Substitutions in a nanobody against a primase-like DNA-binding protein

The target is a primase-like DNA-binding domain-containing protein from Ligilactobacillus salivarius, possibly just one domain of it. Its site combines a helical surface bearing tyrosines and charged residues with neighbouring strands and a loop.

Target sequence: TPEMIKLRNEWLGSNDIVGLFIDDYCELNENYNIKIVYLYDAYKGYCLENGYRAMSNQKFKQELKRFNVFDRVIKKNNKSVRAFTGIRLKPTEKK

Starting nanobody: DVQLVESGGGLVQPGGSLRLSCAASESISRIYPMAWYRQGPGEQRELVAVILGLGRANYADSVKGRFTISRDNAKNMVYLLMSNLRPEDTAVYYCNRYDGDPWGQGTQVTVSS

Computed backbone of the complex, before any changes:
């Protein structure tokens, strides 16, 4: 609910920039994945646009674990791909 | 919905150059990766190049060193500069958000002597 979202944001404070990025631009689902470099670059772009200091890739990976998002090697078209599992960027709006 | 219109294709001799343009109907946030894909006759659509919002690019091995992807977020444009073109580059080229849903008509590139 809107009230739950507001309380979560207040409780998480200014240090949960990853949580804000996820709320604004990502979707969480166990069946989603995205290349590590793509999500990290999107996160850095979010930080730049909003005046936040981006954390390192290593620290970003650690923070994502709170959301059940893990860096894994997955198989795609018979190739190994380094990806975050459990997350994607939100699709474009559909009407 | 964001609409994407590709242009700049044509007929070119081997070794020639073309610059493809992609115009977006709405502002494209620098958070989203943008990409060029291509589909040759009887083939599946394949990823050619990706450009991330902060400018980092990645290329298919077959085009690395010959193609350059760029973006101009202020103008809502994505470009693909193609150099040293080969017959196997012949395809319809599509611009899209990486893993995006809407596909335009694309722009035909034909490399033939």
């Amino acid at each position: 609910t809107p009230e739950m979202i507001k309380l979560r944001n207040e409780w998480l404070g200014s240090n949960d920039i990853v949580g804000l990025f996820i709320d604004d631009y990502c979707e969480l689902n166990e069946n989603y994945n995205i290349k590590i470099v793509y999500l990290y670059d999107a996160y850095k772009g979010y930080c730049l646009e909003n005046g936040y200091r981006a954390m390192s890739n290593q620290k970003f990976k650690q923070e994502l674990k709170r959301f059940n998002v893990f860096d894994r090697v997955i198989k795609k078209n018979n190739k190994s791909v380094r990806a975050f599992t459990g997350i994607r960027l939100k699709p474009t709006e559909k009407k | 919905d964001v609409q994407l219109v590709e242009s700049g294709g044509g007929l070119v001799q081997p070794g020639g150059s073309l610059r493809l343009s992609c115009a977006a109907s709405e502002s494209i946030s620098r958070i989203y990766p943008m990409a060029w894909y291509r589909q040759g006759p009887g083939e599946q659509r394949e990823l050619v190049a990706v450009i991330l919002g902060l400018g980092r690019a990645n290329y298919a091995d077959s085009v690395k060193g010959r193609f350059t992807i760029s973006r101009d977020n202020a103008k809502n444009m994505v470009y693909l500069l193609m150099s040293n073109l080969r017959p196997e580059d012949t395809a319809v080229y599509y611009c899209n958000r990486y893993d995006g849903d809407p596909w335009g008509q694309g722009t035909q590139v034909t490399v033939s002597s």

Numbering runs sequentially along each chain, not by an antibody scheme. All structures and changes in binding described here are predictions, not measurements.

Of the nanobody's three binding loops, CDR1 initially sets Ile31 against target Tyr25, Ala42, Tyr46 and Glu49. CDR2 covers target Tyr38 and Asp41, while CDR3 reaches Tyr38 and the loop around Pro91. Each mutant is compared with the parent sequence, meaning the best design so far.

Ile31Val/Ala57Thr is predicted to be advantageous and becomes the parent sequence. The smaller valine keeps target Tyr25 and Tyr46 but gives up Ala42 and Glu49, while CDR2 position 57 makes no stable contact either way. Binder Arg56 gains target Val37, and binder Tyr32 leaves Leu89. Valine may fit more comfortably, but neither substitution can be credited alone.

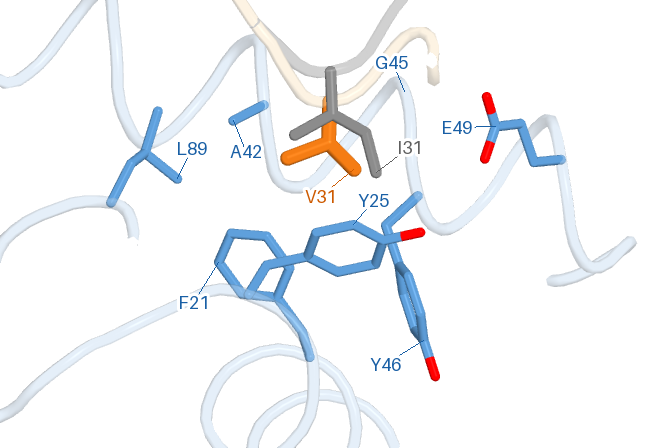
Ile31Val near target Tyr25, Ala42 and Tyr46, with the old side chain gray, the new one orange and target residues blue. Throughout, dashed lines are the polar contacts of just the one model drawn; the discussion ignores those that don't recur across predictions.

Arg56Lys, in CDR2, is predicted to be tolerated, with no clear gain, so arginine stays. Lysine only grazes target Val37, against which arginine rests, and binder Arg97 loses a hydrogen bond to the target's Pro91 backbone. Neither contact seems decisive.

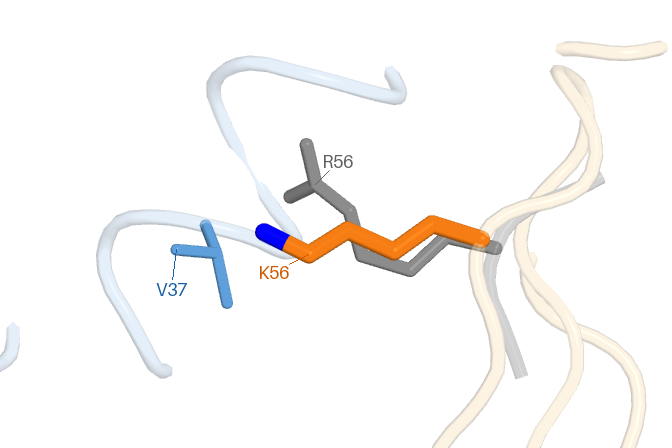
Arg56Lys beside target Val37.

With Leu54Gly in CDR2, predicted affinity falls sharply. Leucine lies against target Asp41 and Lys44, whereas the mutant cannot be placed reliably on the target. Removing the side chain probably costs packing and may loosen the loop.

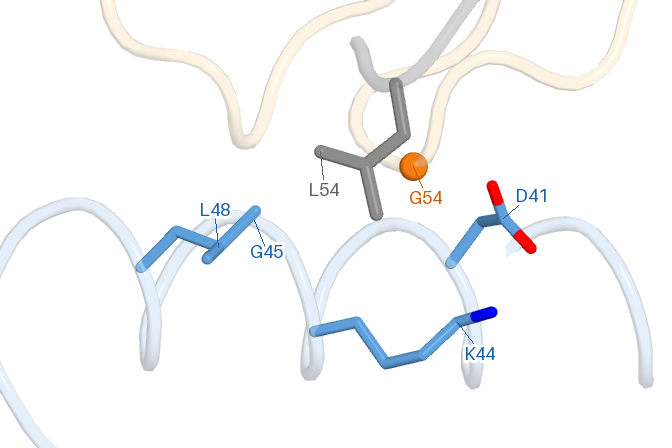
Leu54Gly near target Asp41, Lys44 and Leu48.

With Leu54Glu, predicted affinity rises, and the substitution is carried forward. Glutamate still lies against target Asp41 and makes a backbone hydrogen bond to it, while binder Val2 gains contact with target Glu93. Two acids so close would normally repel, but the target's nearby Lys44 may compensate.

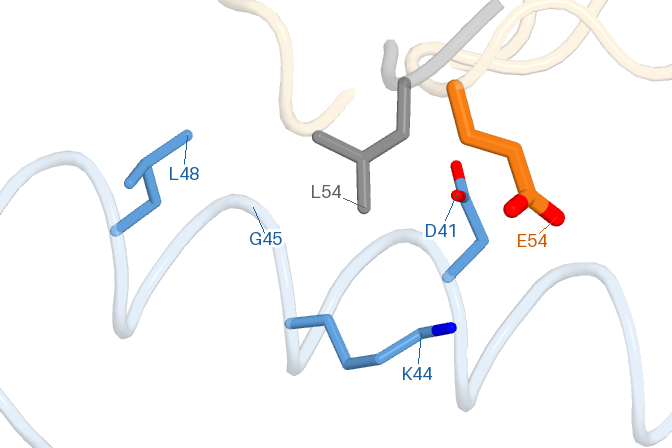
Leu54Glu near target Asp41, Lys44 and Leu48.

Asn58Asp, also in CDR2, is predicted to be helpful and joins the parent sequence. Asparagine hardly reaches target Lys35 and Tyr38. Aspartate, similar in shape but negatively charged, forms a salt bridge with Lys35 and both touches and hydrogen-bonds to Tyr38. Binder Tyr98 also gains target Ile34. These gains appear to outweigh a lost salt bridge between binder Arg97 and target Glu93.

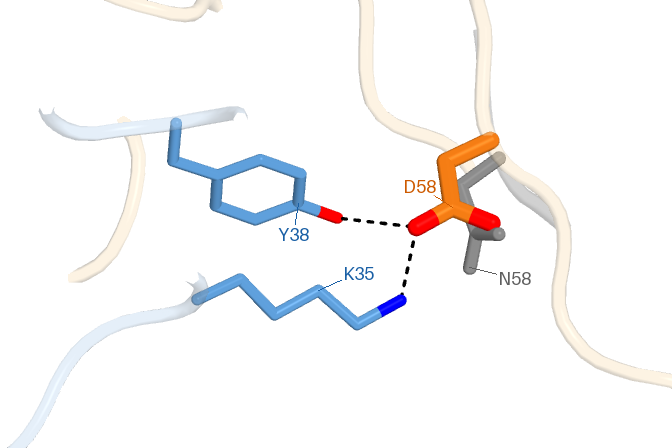
Asn58Asp beside target Lys35 and Tyr38.

Val31Trp is predicted to be severely damaging. In the current parent sequence, valine nestles among target Tyr25, Ala42, Gly45 and Tyr46. Tryptophan trades Ala42 and Tyr46 for Glu49, and binder Arg30 loses its salt bridge to Asp41, its contact with Gly45 and its backbone hydrogen bond to Glu49. The large ring probably pushes CDR1 out of place.

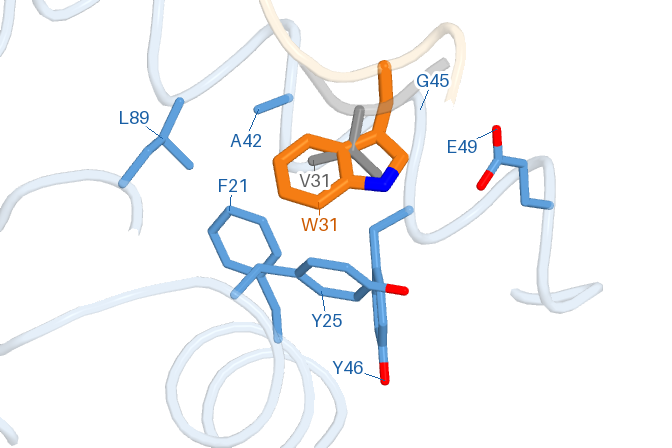
Val31Trp among target Tyr25, Ala42, Gly45, Tyr46 and Glu49.

Val31Lys makes predicted affinity fall steeply. No dependable bound arrangement emerges, so new contacts cannot be read. A long, charged side chain plausibly suits this compact, largely nonpolar spot poorly, even with target Glu49 nearby.

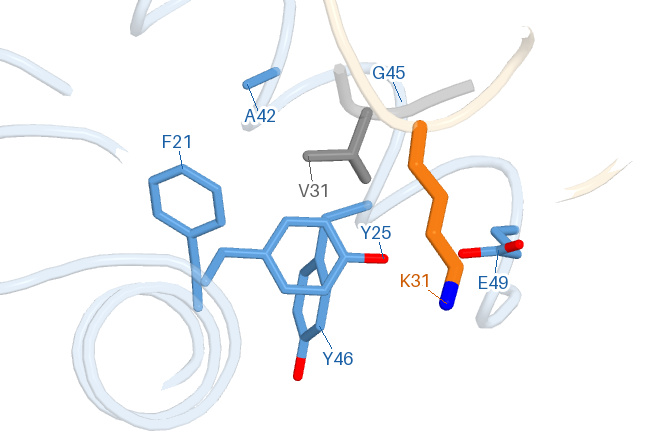
Val31Lys among target Tyr25, Ala42, Tyr46 and Glu49.

Arg30Thr/Asp58Lys is predicted to be very harmful, and the nanobody's placement becomes uncertain. Threonine removes the CDR1 charge that pairs with target Asp41, while lysine puts a positive charge where aspartate pairs with target Lys35. Either change could be responsible.

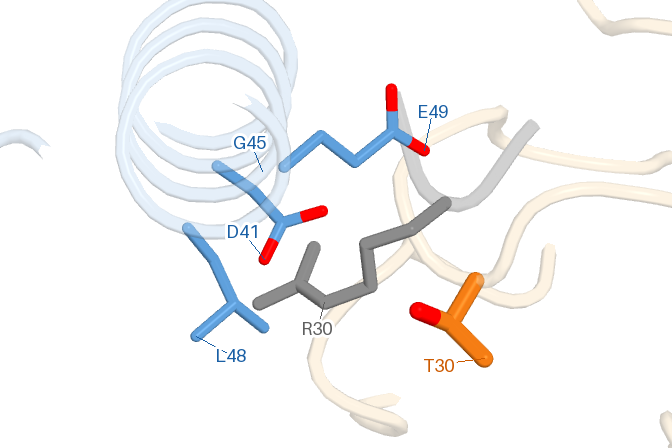
Arg30Thr, with the mutant laid onto the parent's pose, near target Asp41, Gly45 and Glu49.

For Val31Met, the prediction is a large fall in affinity. Methionine touches the same target residues as valine, although binder Arg30 stops resting against target Glu49. The contacts hardly explain so large an effect. Its length and flexibility may be costly where a short, branched side chain already fits.

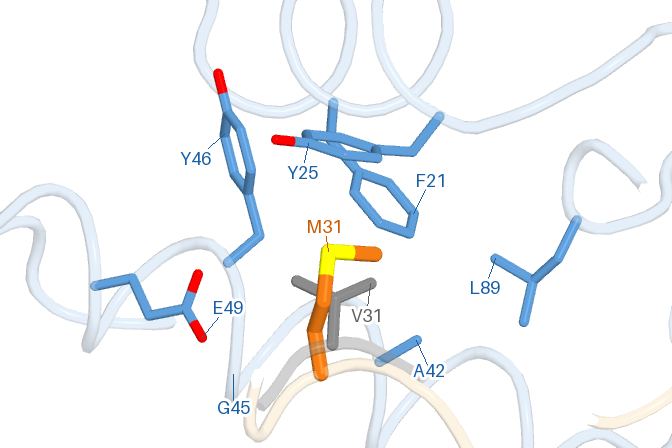
Val31Met among target Tyr25, Ala42, Gly45 and Tyr46.

Pro33Leu/Gly53Leu is predicted to be highly damaging, leaving no trustworthy model of the complex. In the parent sequence, CDR1 Pro33 touches target Leu89, and the backbone of CDR2 Gly53 hydrogen-bonds to target Asp41. Proline restrains a backbone and glycine permits tight turns, so either replacement might distort its loop.

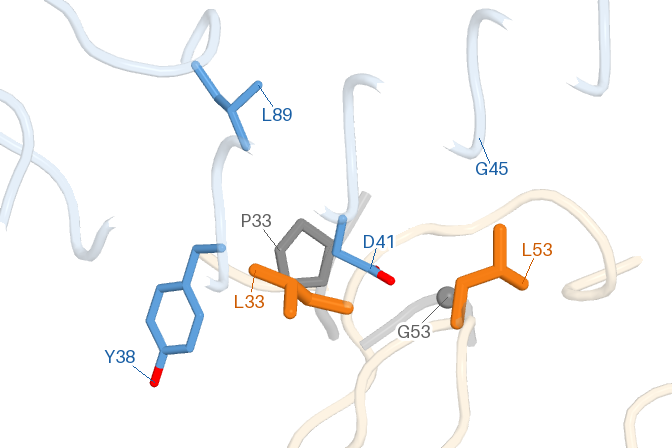
Pro33Leu/Gly53Leu near target Tyr38, Asp41, Gly45 and Leu89.

Gly100Tyr, in CDR3, is predicted to be harmless but no real improvement, and is not kept. Glycine only brushes target Pro91, whereas tyrosine lies against Pro91 and Thr92. Binder Arg30 and Tyr32 also gain contacts, but Arg97 loses its hydrogen bond to the Pro91 backbone. Added contact need not raise predicted affinity.

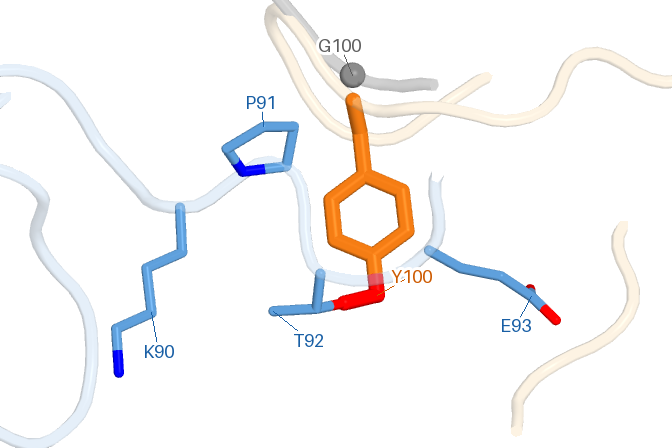
Gly100Tyr beside target Lys90, Pro91, Thr92 and Glu93.

With Val31Phe/Tyr98Leu, predicted affinity falls a long way. The mutant has no reliable placement to compare with the parent sequence, where CDR3 Tyr98 rests on target Ile34 and Tyr38. Crowding at binder position 31 would agree with the tryptophan and methionine results, but the leucine may contribute too.

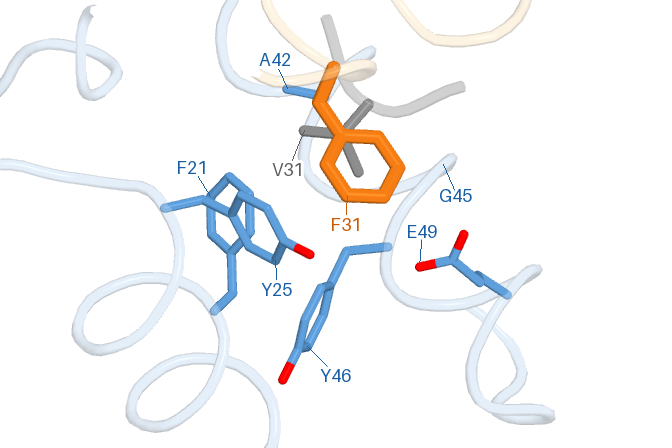
Val31Phe among target Tyr25, Ala42, Gly45 and Tyr46.

Leu52Pro, in CDR2, is predicted to be harmful. Proline keeps leucine's contact with target Asp41 but loses Tyr38. Asp41 also loses its salt bridge with binder Arg30 and its hydrogen bonds with the backbones of Gly53 and Glu54. Proline probably reshapes the loop, and new contacts from Arg30 and Glu54 to target Leu48 do not make up for it.

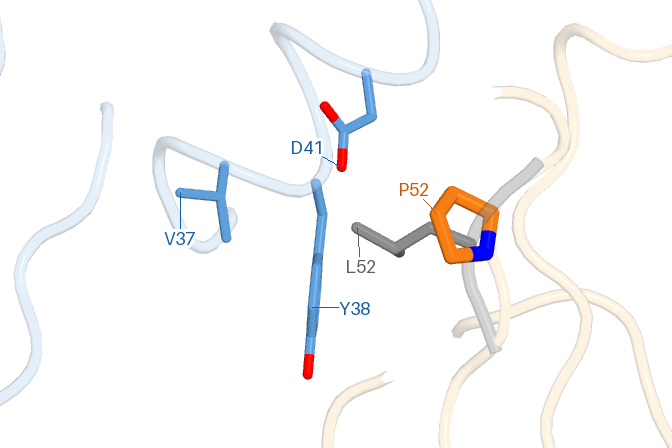
Leu52Pro near target Val37, Tyr38 and Asp41.

Tyr98Leu/Asp101Tyr, both in CDR3, is predicted to be damaging. Leu98 retains target Tyr38 but not Ile34. Tyr101 preserves the backbone-to-backbone hydrogen bond with target Pro91 without aspartate's packing there, and binder Arg56 leaves target Val37. Thinner packing is a plausible cause, though the two substitutions cannot be separated.

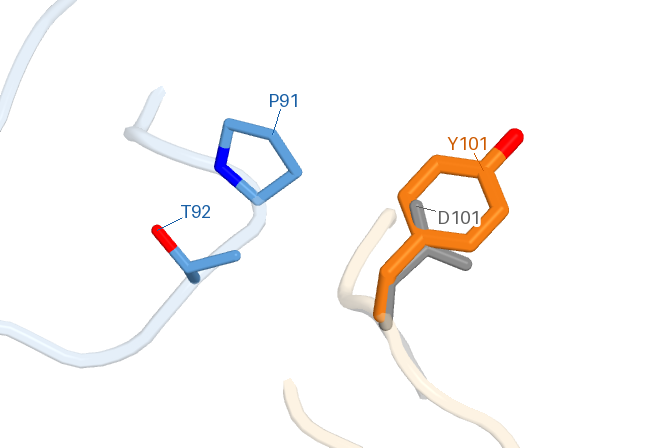
Asp101Tyr beside target Pro91 and Thr92.

Pro33Val/Val50Ala brings a steep fall in predicted affinity. The nanobody shifts, with position 33 moving from target Leu89 to Tyr38, which CDR2 position 50 still touches. Binder Tyr32 now hydrogen-bonds to target Asp41, but Arg30 loses Asp41 and Gly45, and binder Ser29 loses its hydrogen bond to Glu49. One or both original residues may help seat CDR1.

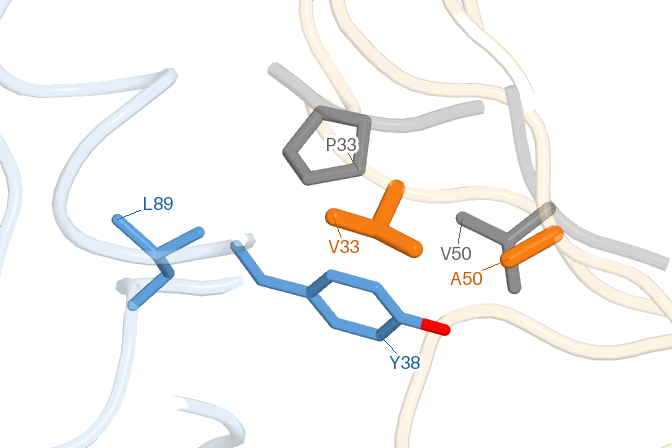
Pro33Val/Val50Ala near target Tyr38 and Leu89.

Glu54Leu/Tyr98Leu is predicted to be strongly harmful. In this parent sequence, Glu54 forms a salt bridge with target Lys44. Leucine touches Lys44 and keeps the backbone hydrogen bond to Asp41, but cannot pair charges. Leu98 again loses target Ile34, and binder Arg30 loses Asp41 and Gly45. Undoing Leu54Glu probably accounts for some of the fall, but the share of each substitution is unknown.

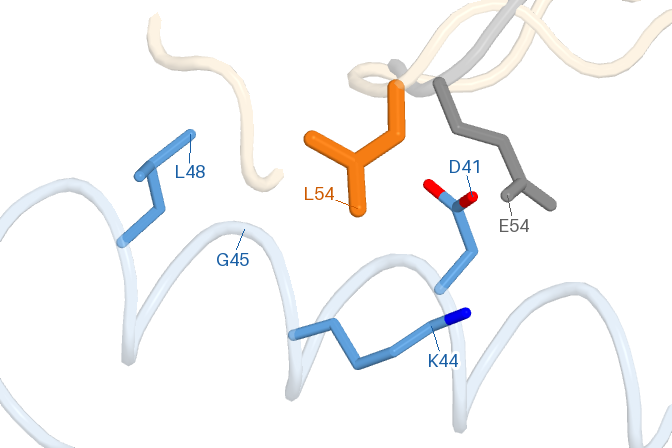
Glu54Leu near target Asp41, Lys44 and Leu48.

The best design overall carries Ile31Val/Leu54Glu/Ala57Thr/Asn58Asp. It is predicted to bind far better than the starting nanobody, and its interface is modelled with confidence.

Final sequence: DVQLVESGGGLVQPGGSLRLSCAASESISRVYPMAWYRQGPGEQRELVAVILGEGRTDYADSVKGRFTISRDNAKNMVYLLMSNLRPEDTAVYYCNRYDGDPWGQGTQVTVSS

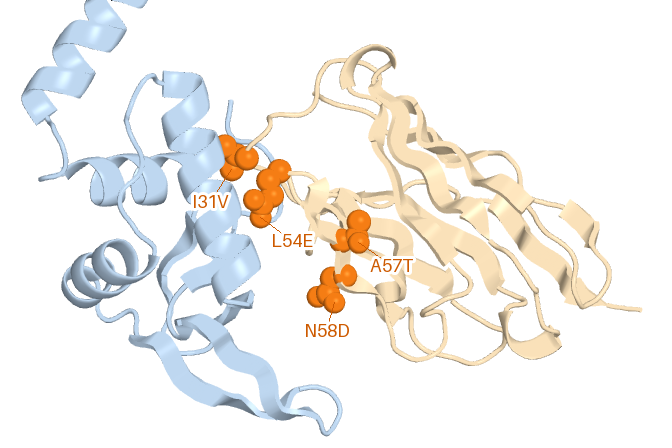
The final complex, with the target pale blue, the binder pale orange and side chains that differ from the start as orange spheres.

The predictions favor a compact, nonpolar side chain at binder position 31, with valine sitting among target Tyr25, Ala42, Gly45 and Tyr46. Around it they favor matched charges: binder Asp58 with target Lys35 and binder Glu54 with target Lys44, both acids being supported by single substitutions. Binder Arg30 pairs with target Asp41, and framework Asp61 with target Lys79, though neither is tested alone.

They also favor keeping binder Val50, Leu52 and Tyr98 against target Tyr38, and the CDR2 backbone at positions 53 and 54 against Asp41. Long, bulky or charged residues at 31, proline at 52 and glycine at 54 are best avoided. Replacing binder Pro33, Val50, Gly53 or Tyr98 looks risky, on the evidence of paired substitutions only, while positions 56 and 100 each accept the one substitution tried without predicted gain.